Redesigning a minibinder against HupR1

The starting design is a 66-residue minibinder that lays two helices against hydrogenase transcriptional regulatory protein HupR1 from Planctomycetota. The target sequence shown may be a single domain of that protein.

Target sequence: MSVSVLFVDDDAPMLRALKREFSYEYDLSVAYSAAEAQTLISGHRRFDVVISDVTMPGMNELEFIDRAAPQNPHTSFIVLTGNGEEETLKRACSMPAVVRVLTKPASRELILEAIGEAVSRKSLCP

Starting design: SPLSPESKAILYGLEQIKMEPVKEINKARKIAKDKDDEERQDKLTNLMLDVADAIRRASKKVKALD

Co-folded model of the target and the binder:
Amino acid sequence: MSVSVLFVDDDAPMLRALKREFSYEYDLSVAYSAAEAQTLISGHRRFDVVISDVTMPGMNELEFIDRAAPQNPHTSFIVLTGNGEEETLKRACSMPAVVRVLTKPASRELILEAIGEAVSRKSLCP
Amino acid sequence: SPLSPESKAILYGLEQIKMEPVKEINKARKIAKDKDDEERQDKLTNLMLDVADAIRRASKKVKALD
Repeated sequence: MSVSVLFVDDDAPMLRALKREFSYEYDLSVAYSAAEAQTLISGHRRFDVVISDVTMPGMNELEFIDRAAPQNPHTSFIVLTGNGEEETLKRACSMPAVVRVLTKPASRELILEAIGEAVSRKSLCP
Repeated sequence: SPLSPESKAILYGLEQIKMEPVKEINKARKIAKDKDDEERQDKLTNLMLDVADAIRRASKKVKALD
């Protein structure tokens, strides 16, 4: 049974690249905003892993995770951030559903590793 | 096992080196986006991922020193 993964990022060329890279390995969906992601997660679809971009200020993606995680107890969240500021990293890591935080750009191998860890439900946040 | 101070310094340096070409690639991606050049946007995006992949490979070799 294939792992179901949702990538959330407003960077369309990046989502095209990741979808091309990972579609054979995962049951992969993409969303271009937190609002679109919320629509997908609020449907009947369940995701094993959600990888979401977070940007300071206006951390709409962390707000998205805060709202989505209680309703999706089997979903693990991976945060991608373009800003490695300590406050952003600490806030993301404090969220129980967040199993890993990565800085952009993350290598293809690192993304695969993070998804594998998320499926095993390991937390790697510092 | 904990990383040596030397390995930590090298890893920090690798991350800094990564970010310089990433900044320039993103500037170029913005120009391509402004021109509606999707093919160039995709090529630059793959180049950015290739940079990240290369730095990851080097970082793994550094961690293997310990």

Every structure here is a model, and every verdict on binding is a prediction drawn from it, not a measurement.

The binder's first helix meets a target loop, with K18, M19 and V22 gathered around target P105. Its second helix supplies most of the interface: T45 and L49 cover target M14, D50 and D53 form salt bridges with target R108, and R56 and K60 reach the target's acidic E113 and E109. Each mutant is built on the current lead, initially the starting design, and compared with it.

Problem. Binder K18 hydrogen-bonds to the backbone of target P105, and V22 rests against the same proline. What does K18→E + V22→I do?

Solution. Predicted binding is reduced. I22 still meets the proline, but E18 only grazes it, and binder A52 loses its contact there. A glutamate side chain cannot replace lysine as a hydrogen-bond donor, which may explain the loss, though the bulkier isoleucine could share the blame.

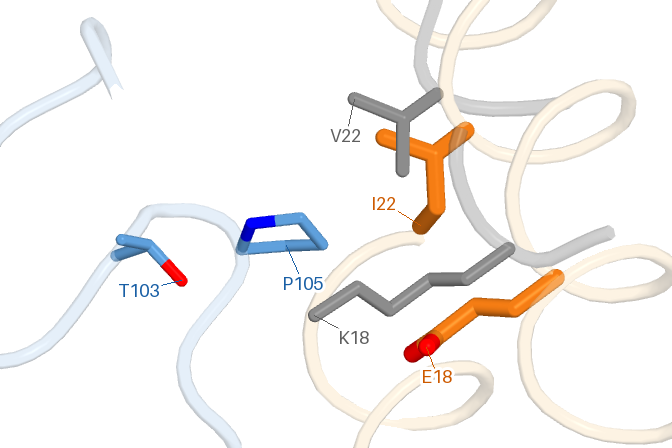
K18→E + V22→I beside target T103 and P105, with old side chains gray, new ones orange and target residues blue. Each close-up shows one of several predicted models, with close polar atoms joined by dashes; the text goes by what most predictions agree on, which may be fewer bonds.

Problem. Binder T45 touches target P13 and M14, while L49 lies against target M14 and R108. How does T45→I + L49→W fare?

Solution. It comes out behind in the prediction. Both new residues reach target A17, and the tryptophan extends to L18 and E21. However, target R108 loses its hydrogen bond from binder N46 and its packing with binder D53. The added bulk may disturb the arginine's surroundings, but neither substitution is tested alone.

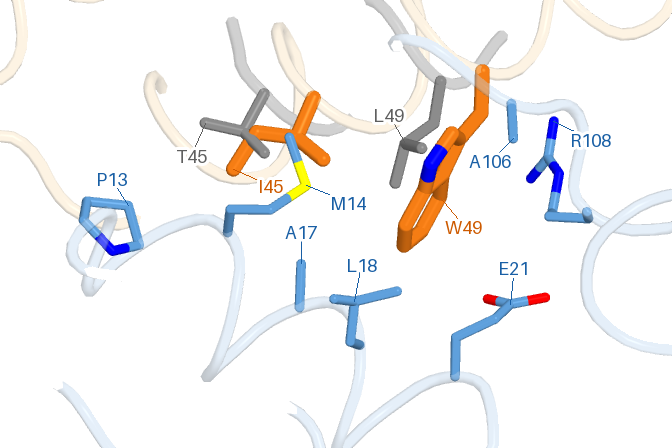
T45→I + L49→W among target P13, M14, A17, L18, E21 and R108.

Problem. Binder R56 lies across target S107 and L110 and forms a salt bridge with E113. What follows from R56→Y?

Solution. The modelled interface improves, and this mutant becomes the current lead. Y56 packs against target S107, E109, L110 and E113 and hydrogen-bonds to E113, while binder D53 settles against S107. The ring probably offers a broader, more rigid surface, with a hydroxyl that preserves a polar link to the glutamate.

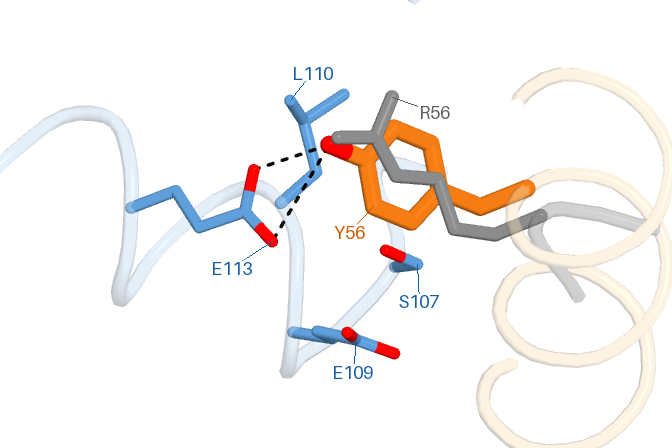
R56→Y with target S107, E109, L110 and E113.

Problem. Binder M19 touches target P105. Binder D53 contacts target S107 and holds R108 by both backbone and side chain. What happens with M19→A + D53→W?

Solution. Predicted binding falls sharply. A19 has no lasting contact, and W53 engages target E109 instead of R108. The arginine also loses its contacts with binder L49 and D50. Dismantling that network is the likeliest cause, although the alanine's share cannot be separated.

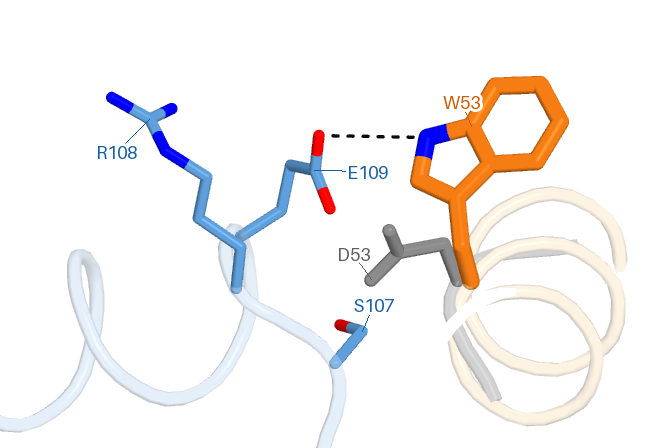
D53→W near target S107, R108 and E109.

Problem. In the current lead, binder N46 only brushes target A17, R20 and R108. What is the effect of N46→Y?

Solution. Predicted binding is essentially unchanged, so asparagine stays. The tyrosine rests on target A17, apparently too modest a contact to matter.

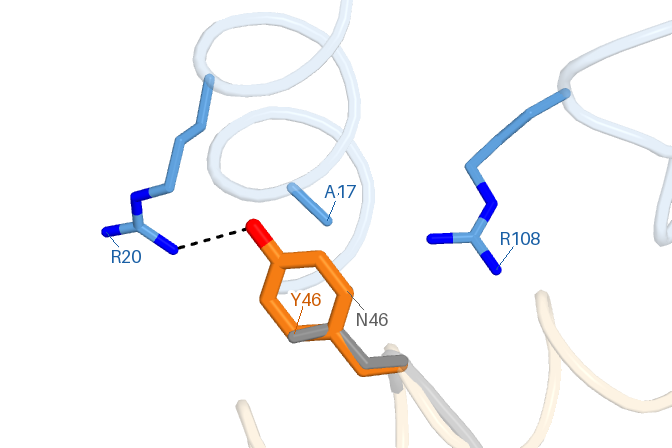
N46→Y facing target A17, R20 and R108.

Problem. Binder V22, on the first helix, sits against target P105. Where does V22→A leave the design?

Solution. It finishes about level in the prediction and is not adopted. A22 still touches the proline, and hydrogen bonds appear from binder K18 to target T103 and from binder D53 to target S107. Lost packing, of M19 with the proline and Y56 with target E113, may offset them.

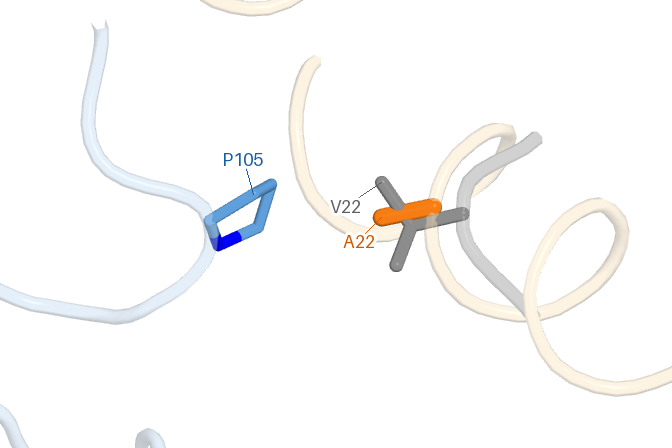
V22→A next to target P105.

Problem. The same binder valine on target P105 can be exchanged for a longer, flexible side chain. What does V22→M bring?

Solution. The modelled interface deteriorates. M22 touches the proline, but binder M19 and A52 both lose it, suggesting that a long side chain here crowds out its neighbours.

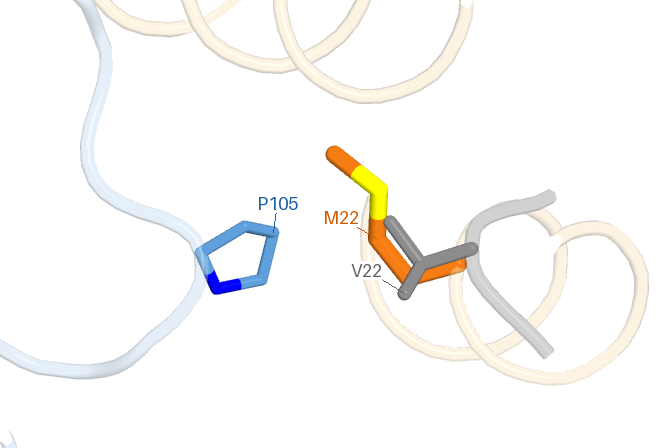
V22→M next to target P105.

Problem. Binder L49 contacts target M14 and R108, and Y56 covers target S107, E109, L110 and E113. How does L49→N + Y56→E compare?

Solution. The pair is predicted to diminish binding. N49 keeps only target M14, while E56 keeps S107 and brings a negative charge close to target E109. Lost nonpolar packing and charge repulsion are both plausible causes.

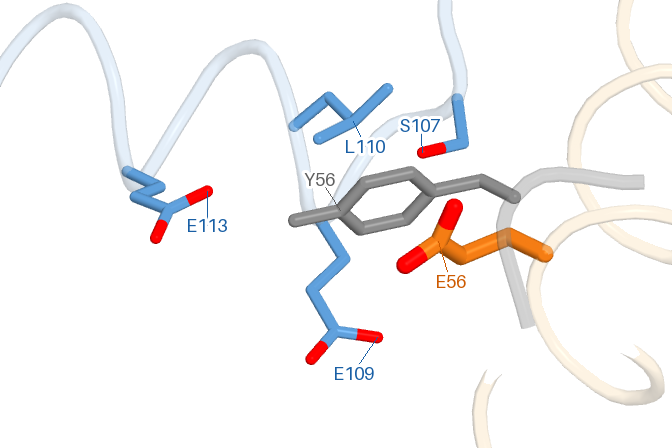
Y56→E with target S107, E109, L110 and E113.

Problem. Binder T45 lies on target P13 and M14. What comes of T45→V, which trades a hydroxyl for a methyl group?

Solution. The prediction hardly moves, and threonine remains. Valine touches the same residues, so shape seems to matter more here than the hydroxyl.

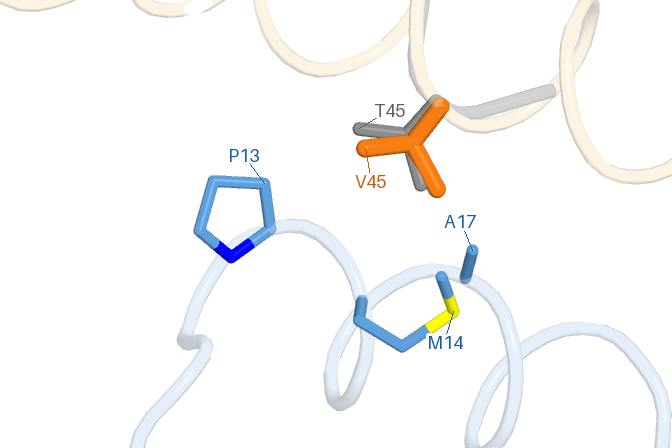
T45→V beside target P13, M14 and A17.

Problem. Binder N46 is just within reach of target A17, R20 and R108. What does the much larger side chain of N46→W do?

Solution. Predicted binding holds steady, and the current lead stands. Tryptophan packs against all of those residues, and binder D53 gains a hydrogen bond to target S107. The contacts do not explain why no benefit follows.

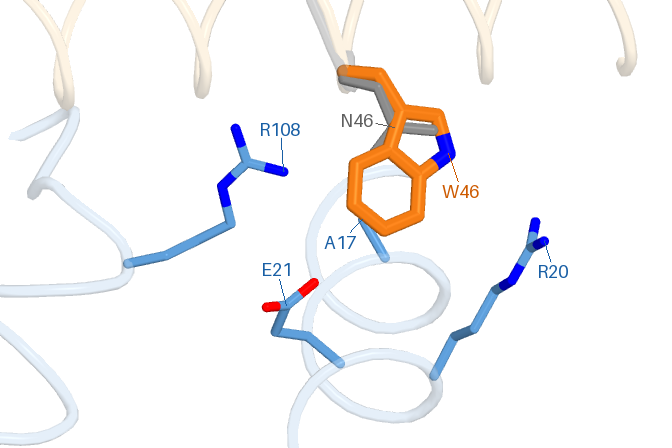
N46→W facing target A17, R20, E21 and R108.

Problem. Binder Y56 spans target S107, E109 and L110 and hydrogen-bonds to E113. How does Y56→I turn out?

Solution. This mutant falls behind in the prediction. Isoleucine retains target S107 and L110 but reaches neither glutamate, and binder M19 and D53 also lose some packing. Hydrophobicity alone seems insufficient without tyrosine's reach and polar tip.

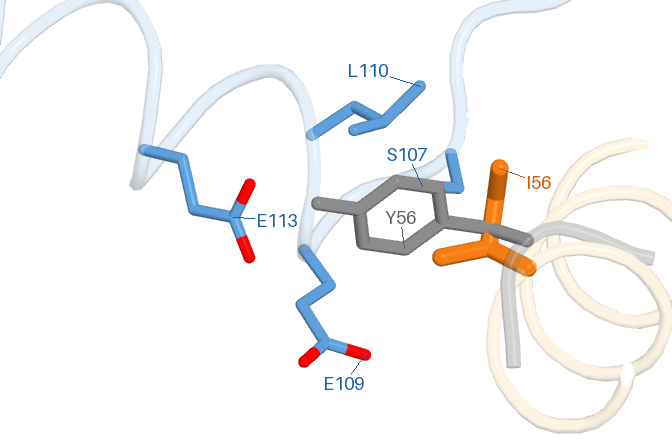
Y56→I with target S107, E109, L110 and E113.

Problem. Binder N46 skims target A17, R20 and R108. What results from the flexible, nonpolar N46→M?

Solution. There is no appreciable change in predicted binding, and the substitution is left aside. Methionine merely grazes target A17 and R108, apparently exchanging one marginal contact for another.

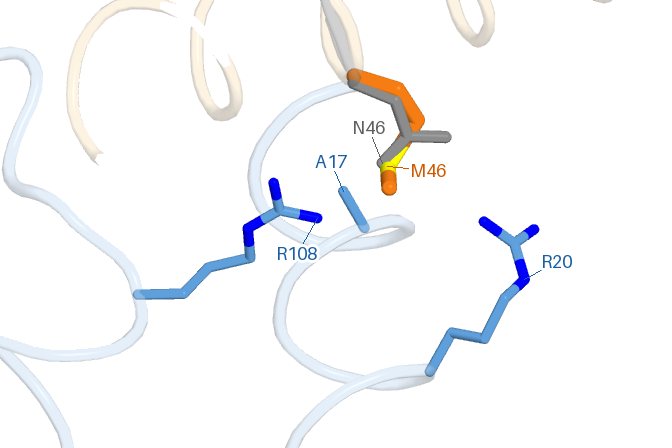
N46→M facing target A17, R20 and R108.

Problem. Binder K60 forms a salt bridge with target E109, while N46 sits loosely by target A17, R20 and R108. What does N46→Y + K60→R yield?

Solution. The prediction is a near tie, and neither substitution is kept. Y46 meets target A17, R60 pairs with target E113, and binder R57 now touches E109. Swapping one acidic partner for another is probably an even trade.

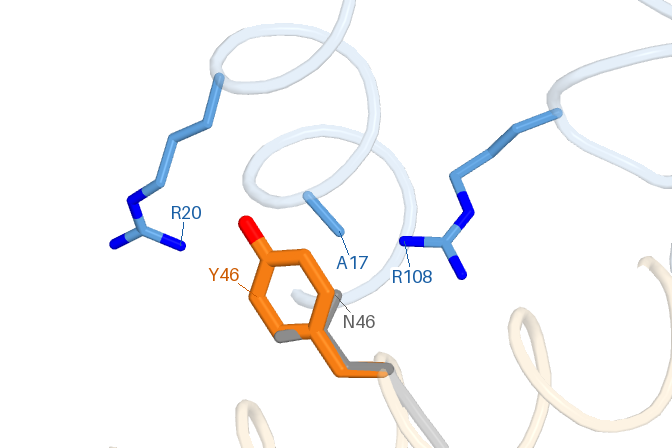
N46→Y near target A17, R20 and R108.

Problem. Binder M19 and V22 both make nonpolar contact with target P105. What happens with M19→Q + V22→A?

Solution. The pair is predicted to boost binding and joins Y56 in the current lead. Q19 hydrogen-bonds to the backbone of target K104, and A22 stays on the proline. Binder K18 gains hydrogen bonds to target T103, as does binder D53 to target S107. Those K18 and D53 bonds also appear with V22→A alone, which is neutral, so glutamine's backbone bond probably makes the difference. Whether it needs the small alanine nearby is untested.

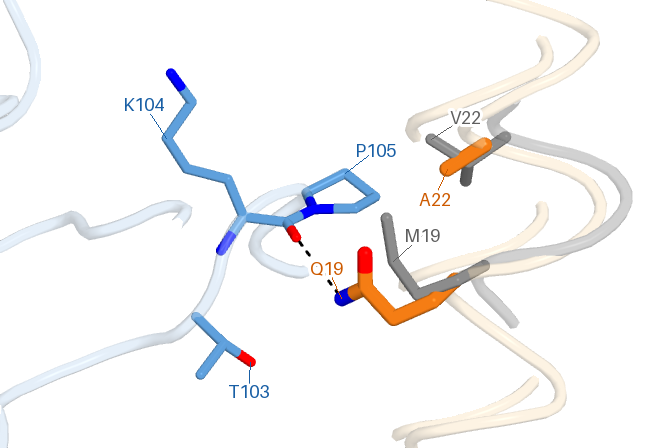
M19→Q + V22→A along target T103, K104 and P105.

Problem. Binder M48 reaches target P105 from the second helix. How does M48→L fare?

Solution. Predicted binding stays much the same, and methionine is retained. Leucine keeps the proline contact, and binder A52 adds one with target A106. Either nonpolar side chain seems adequate.

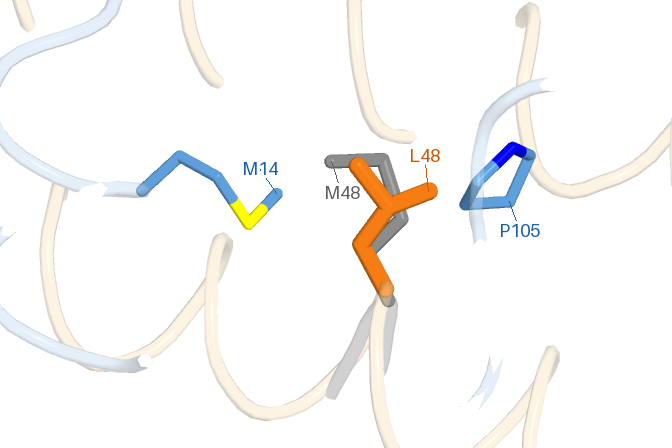
M48→L beside target M14 and P105.

Problem. Binder N46 still lightly touches target A17, R20 and R108, and M48 rests on target P105. What does N46→Y + M48→L do?

Solution. The mutant draws level in the prediction without replacing the current lead. Y46 lies on target A17 and E21, L48 keeps the proline, and binder L49 and A52 reach target L18 and A106 respectively. This wider footprint apparently adds little.

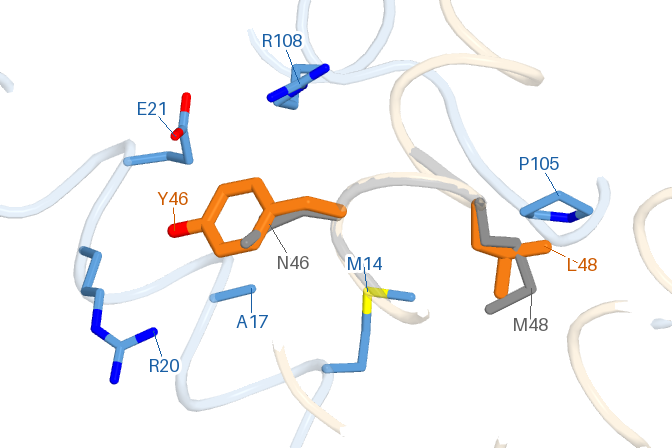
N46→Y + M48→L among target M14, A17, E21 and P105.

Problem. With Q19 and A22 in place, what does N46→Y alone make of asparagine's faint contact with target A17, R20 and R108?

Solution. Predicted binding is again unchanged, and asparagine stays. Tyrosine meets target A17 and E21, and binder L49 reaches target L18. This suggests that L48 is not masking a benefit in the paired mutant.

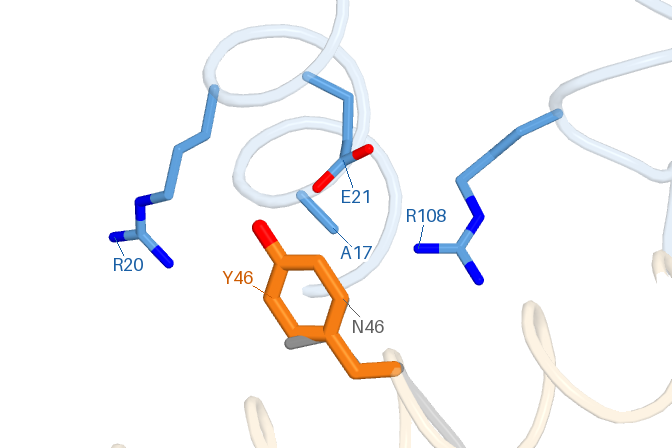
N46→Y facing target A17, R20, E21 and R108.

Problem. Binder S4 lies in a loop with no stable target contact, and N46 grazes target A17, R20 and R108. What follows from S4→T + N46→Y?

Solution. The modelled interface is about as good as before, and neither substitution is carried forward. T4 remains unengaged, while Y46 contacts target A17 and E21 and hydrogen-bonds to R20. That bond may do little more than replace bonds to water.

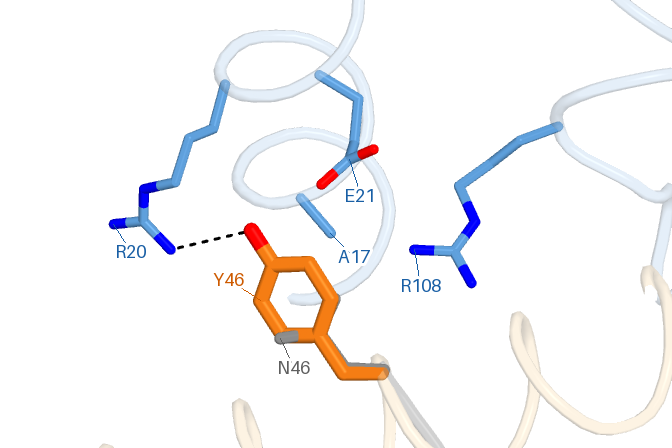
N46→Y with target A17, R20, E21 and R108.

Problem. Binder A52 sits against target P105 and S107. What is the effect of A52→K?

Solution. Predicted binding is greatly reduced. Lysine touches the same residues, but target T103 loses its hydrogen bonds with binder K18 and with E15, another first-helix partner in the current lead. A long, charged side chain in a space suited to a methyl group may push the first helix off the target loop.

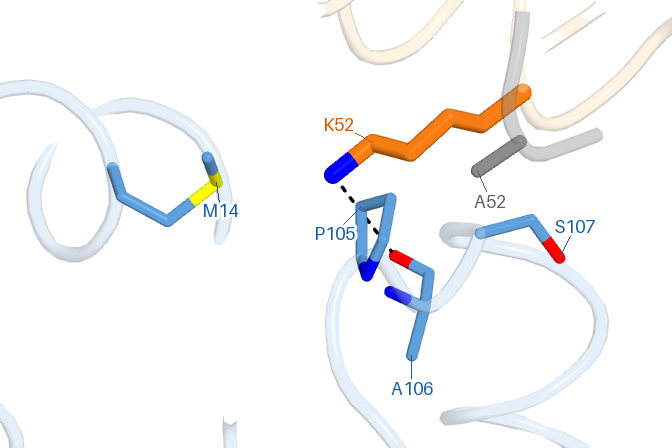
A52→K among target M14, P105, A106 and S107.

The best design overall carries M19→Q + V22→A + R56→Y. It is predicted to bind better than the starting design, and its interface is modelled with confidence.

Final design: SPLSPESKAILYGLEQIKQEPAKEINKARKIAKDKDDEERQDKLTNLMLDVADAIYRASKKVKALD

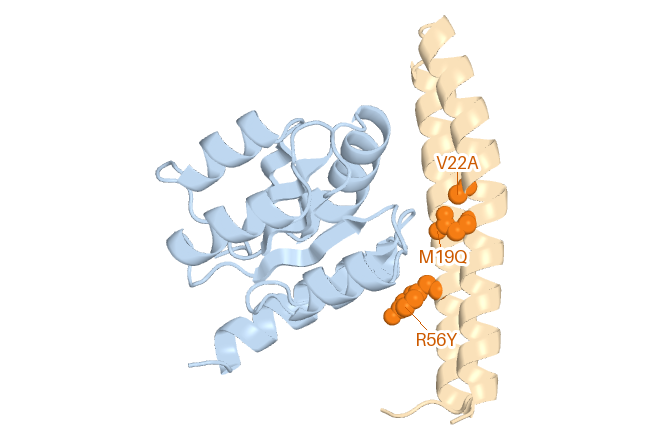
The final complex, with the target pale blue, the binder pale orange and the side chains that differ from the start as orange spheres.

Along the target loop from T103 to P105, the predictions favor hydrogen-bonding side chains at binder positions 15, 18 and 19, here glutamate, lysine and glutamine. Around target P105 they favor compact nonpolar packing: alanine at binder position 52, a small residue at 22, and methionine or leucine at 48. Methionine at 22 and especially lysine at 52 are disfavored.

Around target M14 and R108, they favor keeping binder L49, D50 and D53, although the evidence for 49 and 53 comes from paired substitutions and that for 50 from contacts alone. At binder position 56, tyrosine does best among the residues tried, probably because it combines packing on target L110 with a hydrogen bond to E113. A shorter aliphatic residue is disfavored there, and a negative charge probably is too. Binder positions 45, 46 and 60 tolerate some variation without predicted gain. Against this target, the models favor a close fit and well-placed hydrogen bonds over simply covering more surface.